Engineer: The site on our target, the protein component of ribonuclease P from Pseudomonadota, features an arginine in a proline-rich loop. The binder is a nanobody, and numbering runs sequentially along each chain.

Target: MDRLRQRADFVAVANGARASSPAFVLQGRARDDDGPIRVGFTVTKKNGTATERNRIRRRLRALIQRLDVIPMRPHHDYVLVGRRDALTRDFAAMLDDLRTALRRLDRQPAKSGRSQNNIKSGGNRN

Starting nanobody: QVQLVESGGGLVQVGGSLRLSCVVSGSVSFAGTVGWYRQAPGKRREMVADITGFDTTKYAGSVKGRFTISRDNAKKTSYLQMNNVKPEDTGVYYCRLYTLRSYWGQGTQVTVSS

Modelled complex:
């Protein structure tokens, strides 16, 4: 698993599929390459002090390190957008939330960054 | 160690059927997506089918309606049922297990004869 680092990739994932949970919003987007699953983490300033935001990031990273229970899709970028509830929510509950969010994304149509055609009402860029 | 072993490849007549298996062993969760890929001589490796841990399937257009991917989580095994095979289905077939890492099998040869 690689870390998502480029701002453009975060923007692309933000325009993809999403599923909300108490401690985070899960965003996901398919890629057109053979590359590994990449995961990014963001926490906006409105969610707390610098110390609180760092704790949120740390707890969300710990979720992803629980590899044996997380069925992620191949050739995808994911972002966990942290929320204040991540400061204190029970870790086992957050794992269940992540599994549920991944299931929700799995049921949604795949979204790609590649533009197919300039079709008016039939075009899908999101 | 993690090991993925494909089996069931071989010679099959055009229009025939073949079933491939991929057994996963070692200290790895079988919760992730399993994919089947193939590579013909002189061509790039391409996705054939995948199946998520939630049993959602996807197929390459060239095999849709002819191939079926499945998984048995208790046996840590994925199957690729190949029906109505065509000459363009010839190649080495690989399974791939996605966790937060990616694991590949060694491949099994499928040859479609006319």
């Amino acid at each position: 698993m690689d870390r998502l680092r480029q701002r453009a990739d975060f923007v692309a994932v933000a325009n993809g599929a999403r599923a909300s949970s108490p401690a985070f919003v899960l965003q996901g987007r398919a890629r057109d390459d053979d590359g590994p699953i990449r995961v990014g983490f963001t926490v906006t300033k409105k969610n707390g002090t610098a110390t609180e935001r760092n704790r949120i990031r740390r707890r969300l990273r710990a979720l992803i390190q629980r590899l044996d229970v997380i069925p992620m899709r191949p050739h995808h970028d994911y972002v966990l957008v942290g929320r204040r509830d991540a400061l204190t929510r029970d870790f086992a509950a957050m794992l269940d939330d992540l599994r549920t969010a991944l299931r929700r994304l799995d049921r949604q149509p795949a979204k790609s960054g590649r533009s197919q055609n300039n079709i008016k009402s039939g075009g899908n860029r999101n | 160690q993690v090991q993925l072993v494909e089996s069931g490849g071989g010679l099959v007549q055009v229009g025939g059927s073949l079933r491939l298996s991929c057994v996963v062993s070692g200290s790895v969760s079988f919760a992730g997506t399993v994919g089947w890929y193939r590579q013909a001589p002189g061509k790039r490796r391409e996705m054939v089918a995948d199946i998520t841990g939630f049993d959602t399937t996807k197929y390459a257009g060239s095999v849709k309606g002819r191939f079926t991917i499945s998984r048995d989580n208790a046996k840590k095994t994925s199957y690729l049922q190949m029906n109505n095979v065509k000459p363009e289905d010839t190649g080495v077939y690989y399974c791939r297990l996605y966790t937060l890492r990616s694991y590949w099998g060694q491949g099994t040869q499928v040859t479609v004869s006319s």

Analyst: That arginine is the target's R73, which forms a salt bridge with the nanobody's D50. All structures and outcomes here are computed, and none is confirmed by experiment.

Engineer: Take S to D at position 29 with R to E at position 101. In CDR1, S29 grazes the target's D68, while R101 in CDR3 has no steady partner. Which way is affinity predicted to shift?

Analyst: Downward, and the mutant has no reliable pose. An acid near D68 may be repelled, though the second swap could also matter.

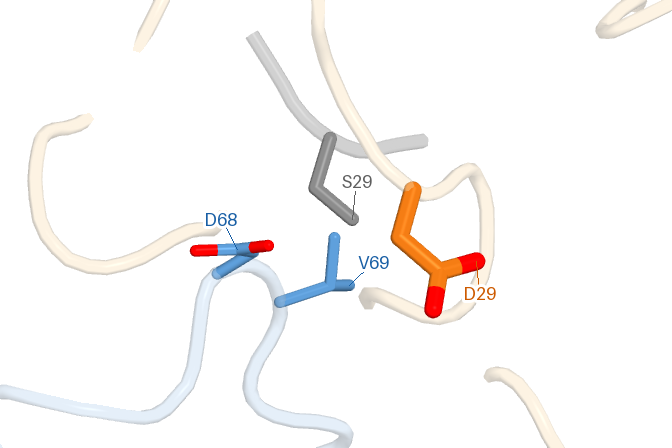
S to D at position 29 near the target's D68 and V69, with the old side chain gray, the new one orange and target residues blue. Each close-up shows one of several predicted models, with close polar atoms joined by dashes; the text goes by what most predictions agree on, which may be fewer bonds.

Engineer: Can S to P at position 29 with Y to R at position 98 be regarded as beneficial? S29 skims D68, and Y98 in CDR3 rests on the target's P74 and H75.

Analyst: No, the pair is predicted to be detrimental, and its placement is uncertain. Proline may constrain CDR1, or arginine may suit that largely nonpolar surface poorly. The starting design remains the current lead.

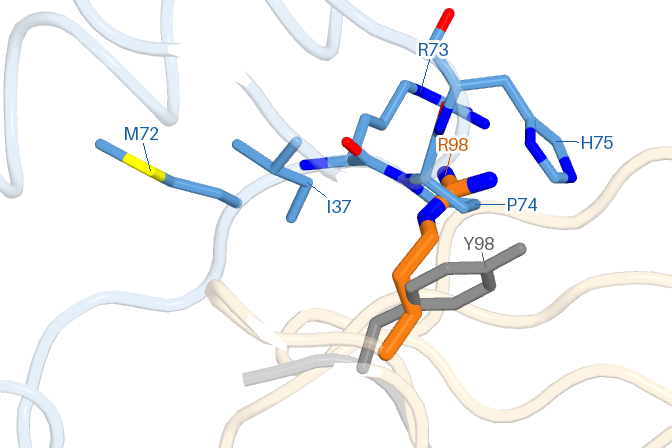
Y to R at position 98, laid onto the earlier pose, beside the target's I37, P74 and H75.

Engineer: Is Y to T at position 98 with L to W at position 100 a downgrade? Y98 lies on P74 and H75, and L100 on the target's M1, I64 and M72.

Analyst: No, it is a large predicted upgrade and becomes the current lead. W100 keeps the leucine's partners and adds the target's V39 and I70, while T98 sits against its I37 and P74. The nanobody's A31 gains a backbone hydrogen bond with I70, although its T52 lets go of the target's D106. The indole probably fills the hydrophobic patch better, perhaps helped by a smaller neighbor, but the credit is shared.

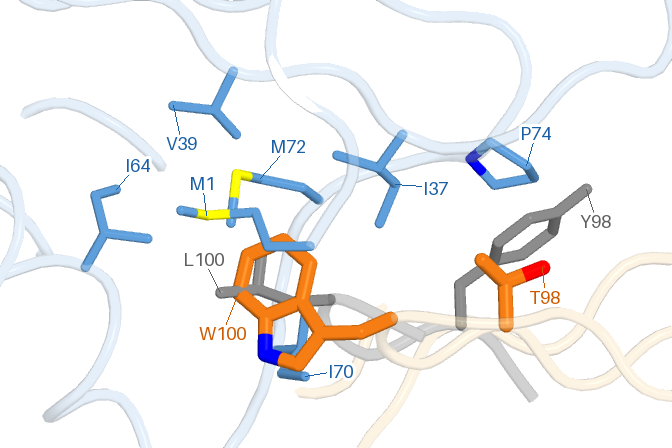
L to W at position 100 and Y to T at position 98, among the target's M1, I37, V39, I64, I70, M72 and P74.

Engineer: Does T to F at position 98 with W to L at position 100 compromise binding? T98 touches I37 and P74, and W100 covers that hydrophobic patch.

Analyst: Yes, severely, in the prediction. F98 touches only P74, and L100 only M1 and I64. The pose shifts, breaking the A31 backbone bond and the D50 salt bridge. A ring at 98 apparently cannot replace the one at 100.

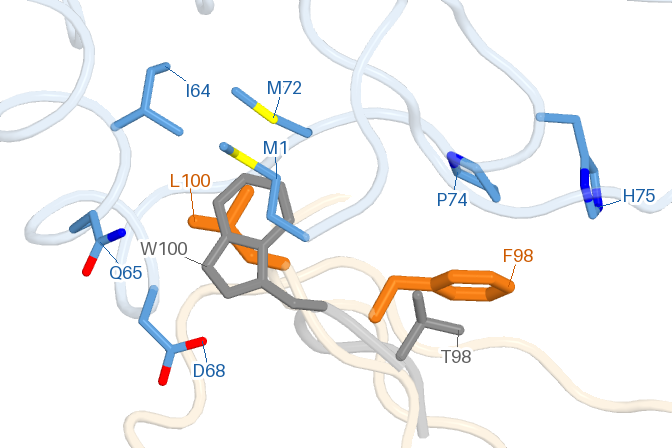
W to L at position 100 and T to F at position 98, with the target's M1, I64, M72 and P74.

Engineer: In CDR2, G53 brushes the target's V69 and P71, and K58 lies against R73 despite their like charges. What happens with G to E at position 53 and K to N at position 58?

Analyst: Predicted affinity falls sharply, and no dependable pose emerges. Any relief of repulsion may be outweighed by lost lysine packing, or by a charge placed beside nonpolar residues.

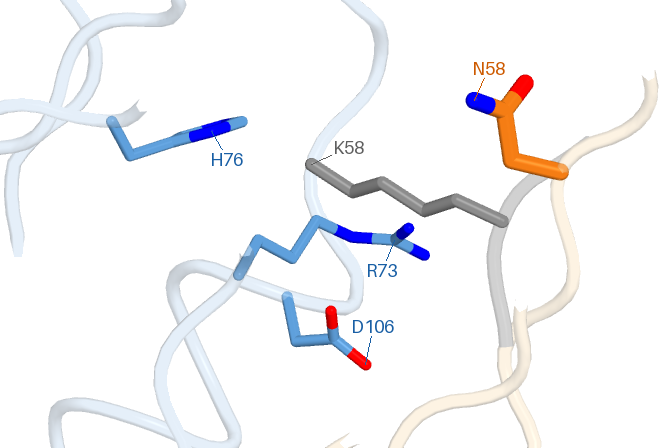
K to N at position 58, near the target's R73, H76 and D106.

Engineer: Evaluate F to L at position 54 with W to L at position 100. F54 in CDR2 contacts the target's V69, P71, R99 and R103, and W100 spans the patch from M1 to M72.

Analyst: Computed affinity decreases. L54 retains only P71 and R103. L100 touches I70 and makes a backbone hydrogen bond with M1, but leaves the rest of the patch. Both leucines cover less than the rings they replace, which probably explains the loss.

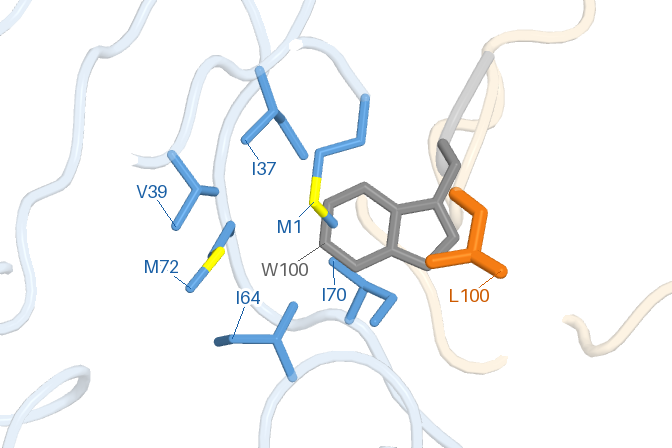
W to L at position 100, facing the target's M1, V39, I64, I70 and M72.

Engineer: Predict the direction for G to M at position 32 with K to Y at position 58. G32 in CDR1 just reaches I70, and K58 leans on R73.

Analyst: Downward; affinity likely drops. Y58 still lies against R73 and hydrogen bonds to the D106 backbone, but M32 finds no steady partner. The backbone bond from A31 to I70 disappears, as does one from the nanobody's T56 to R73. Added bulk may unsettle the close approach to the target's loop.

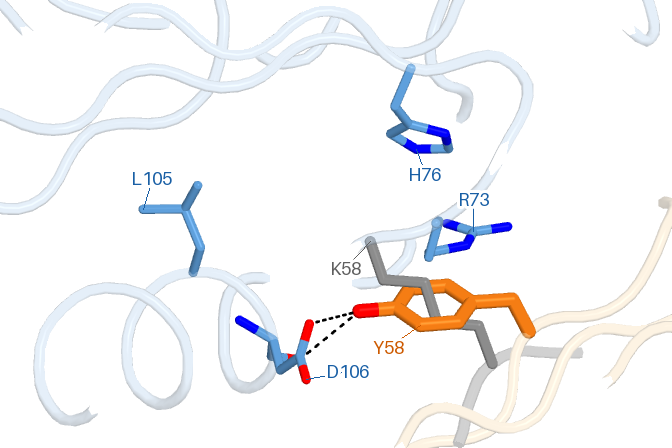
K to Y at position 58, beside the target's R73 and D106.

Engineer: Is A to S at position 31 with R to S at position 96 beneficial? A31 rests on V69 and bonds to I70. R96 in CDR3 touches P74 and hydrogen bonds to the backbone of the target's D34 and G35.

Analyst: No, it is predicted to be strongly detrimental. S31 bonds to the V69 backbone instead, S96 has no steady contact, and the pose shifts, taking W100 off V39. Serine seems too short to replace the arginine's anchoring, though the swap at 31 may contribute.

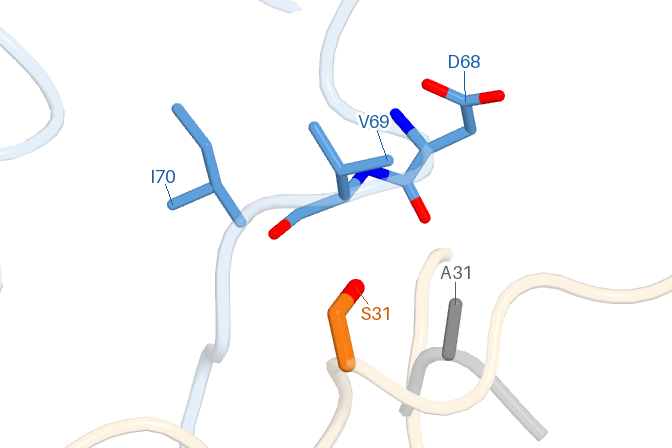
A to S at position 31, next to the target's D68, V69 and I70.

Engineer: Should R to S at position 96 with T to R at position 98 count as a downgrade? R96 holds the D34 and G35 backbone, and T98 meets I37 and P74.

Analyst: Yes, a large predicted one, without a trustworthy pose. Moving the arginine along the chain plausibly removes an anchor while crowding a nonpolar spot with charge.

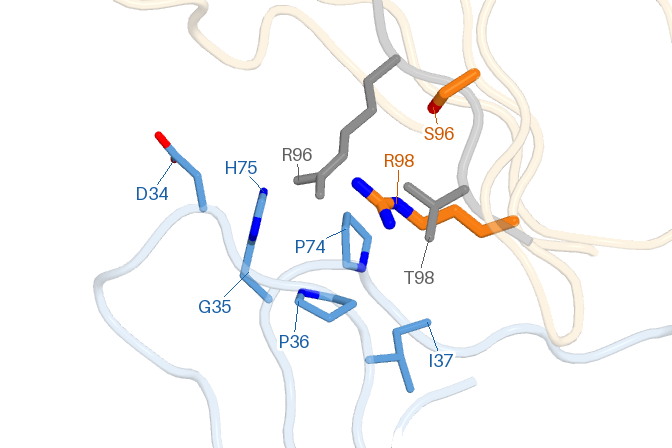
T to R at position 98 and R to S at position 96, near the target's D34, G35, I37 and P74.

Engineer: In CDR2, T52 sits against P71 and R73, and T57 only grazes R73. Does T to S at position 52 with T to A at position 57 compromise binding?

Analyst: No, it is a predicted improvement, and both swaps join the current lead. S52 hydrogen bonds to D106, while A57 has no steady contact. F54 picks up the target's L102 and D106, and the nanobody's T33 now touches R73. Smaller side chains may let CDR2 settle against the helix carrying D106.

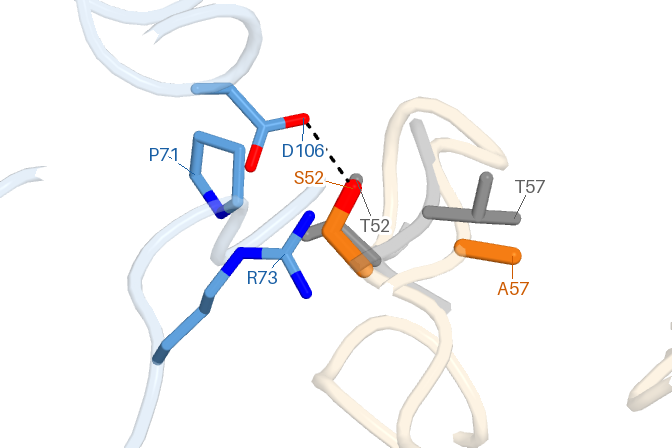
T to S at position 52 and T to A at position 57, with the target's P71, R73 and D106.

Engineer: What happens with D to N at position 50 and T to M at position 98? D50 pairs with R73, and T98 adjoins I37 and P74.

Analyst: Modelled affinity falls steeply, and the pose becomes doubtful. Neutral asparagine cannot form the salt bridge, and methionine may be too long. Either could be responsible.

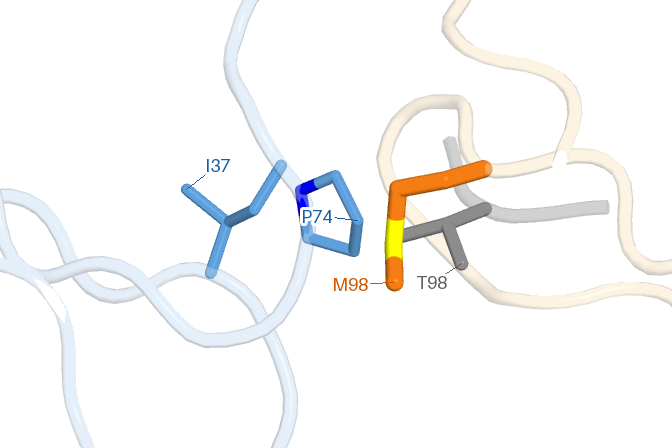
T to M at position 98, by the target's I37 and P74.

Engineer: Evaluate T to Y at position 98 with W to L at position 100. That restores the starting residues where T98 meets I37 and P74 and W100 fills the hydrophobic patch.

Analyst: Predicted affinity decreases greatly. Y98 touches only P74, and L100 moves to D68 as the pose shifts. T33 loses its hydrogen bond to the M72 backbone, and the nanobody's framework R45 its salt bridge with D34. The threonine and tryptophan pair seems to position the wider interface too.

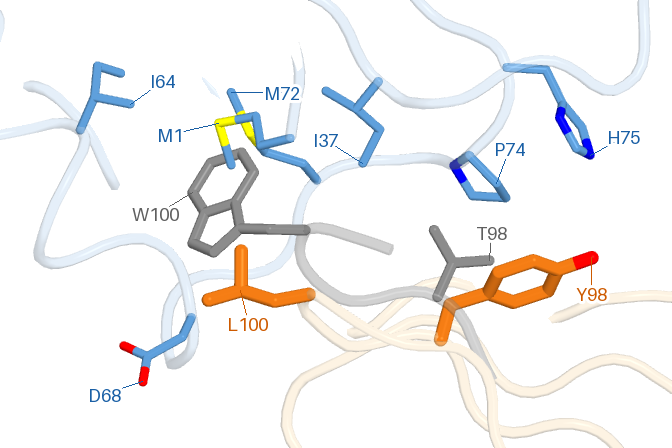
W to L at position 100 and T to Y at position 98, with the target's M1, I64, D68 and P74.

Engineer: Which way does G to Y at position 32 with D to N at position 50 shift affinity? G32 skims I70, and D50 pairs with R73.

Analyst: Far downward, by prediction. Y32 lies on I70 and bonds to the D68 backbone, and N50 keeps a hydrogen bond to R73. However, the charge pairing is gone, along with a bond from K58 to the backbone of the target's Q108. Both mutants with N50 fare badly, suggesting the charge matters, though neither isolates it.

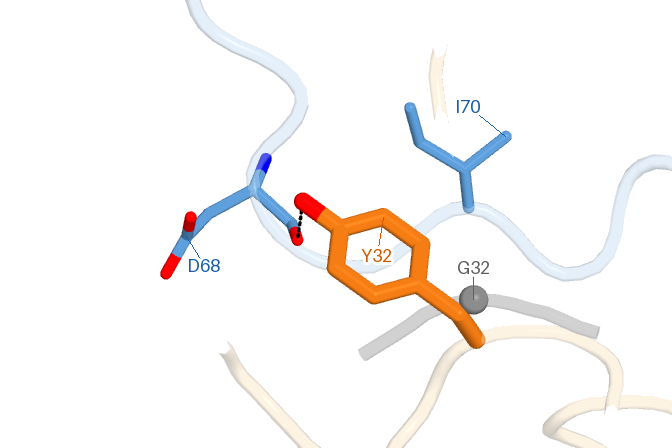
G to Y at position 32, beside the target's D68 and I70.

Engineer: Can G to E at position 53 with R to L at position 96 be called beneficial? G53 brushes V69, I70 and P71, and R96 reaches D34, G35 and P74.

Analyst: No, it is predicted to be very detrimental, with no convincing pose. Leucine's side chain cannot donate the arginine's hydrogen bonds, and glutamate again puts charge by a nonpolar stretch, so both are suspects.

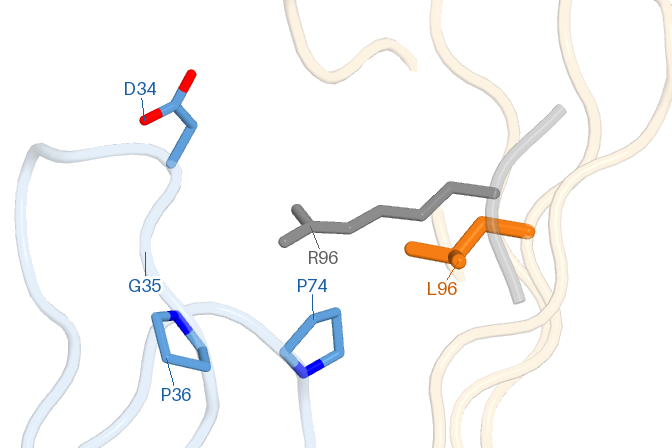
R to L at position 96, near the target's D34, G35, P36 and P74.

Engineer: Is V to I at position 34 with G to N at position 53 a downgrade? The nanobody's V34 in CDR1 has no steady target contact, and G53 lightly touches V69 through P71.

Analyst: No, it is a predicted upgrade, and both swaps enter the current lead. N53 rests against V69, so there is room for a side chain, and the trouble with glutamate may lie in its charge, its length or the accompanying swaps. I34 still has no steady partner, so contacts do not explain any part it plays.

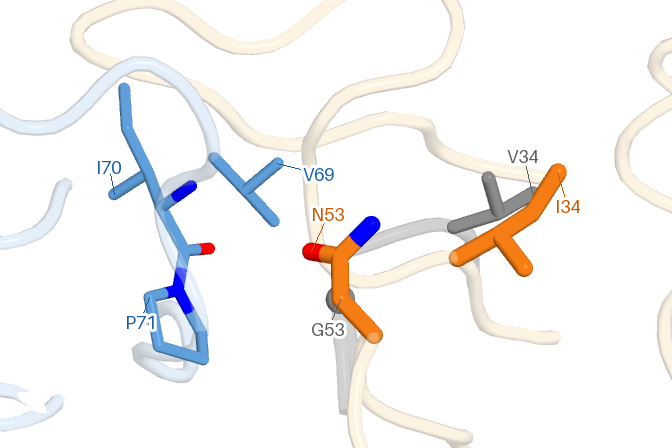
G to N at position 53 and V to I at position 34, with the target's V69, I70 and P71.

Engineer: Does F to Q at position 54 with T to E at position 56 compromise binding? F54 contacts P71, L102, R103 and D106, while T56 hydrogen bonds to D106 and, through its backbone, to R73.

Analyst: Yes, heavily, in the prediction, and the pose cannot be trusted. Glutamine gives up the aromatic surface, and glutamate probably repels D106.

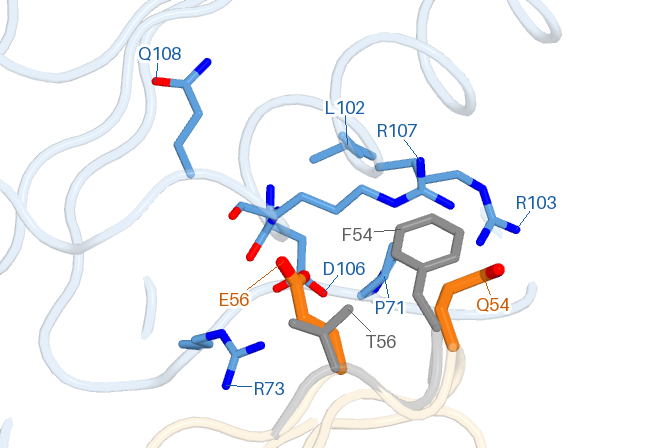
F to Q at position 54 and T to E at position 56, laid onto the earlier pose, near the target's P71, R73, L102, R103 and D106.

Engineer: Which design comes out best overall?

Analyst: The one carrying I34, S52, N53, A57, T98 and W100. It has a confidently modelled interface and is predicted to bind far better than the start.

Final nanobody: QVQLVESGGGLVQVGGSLRLSCVVSGSVSFAGTIGWYRQAPGKRREMVADISNFDTAKYAGSVKGRFTISRDNAKKTSYLQMNNVKPEDTGVYYCRLTTWRSYWGQGTQVTVSS

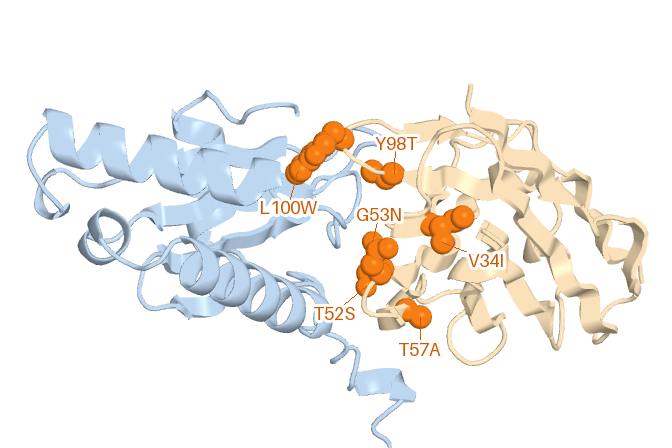
The whole final complex, with the target pale blue, the binder pale orange and side chains that differ from the start as orange spheres.

Engineer: So what does this target want from a binder?

Analyst: The predictions favor tryptophan at nanobody position 100, filling the target's patch of M1, I37, V39, I64, I70 and M72, with a small threonine at 98. They favor an acid at 50 for R73, an arginine at 96 for the D34 and G35 backbone, and an aromatic ring at 54 between P71 and the helix. Small hydroxyl side chains at 52 and 56 suit D106, a neutral asparagine at 53 suits V69, and A31 and T33 hold the backbone of I70 and M72.

Since the swaps come in pairs, individual preferences are inferences. With that caveat, the predictions argue against bulk at 32 or 98, acids at 29, 53 or 56, shrinking the rings at 54 and 100, and removing the charges at 50 and 96.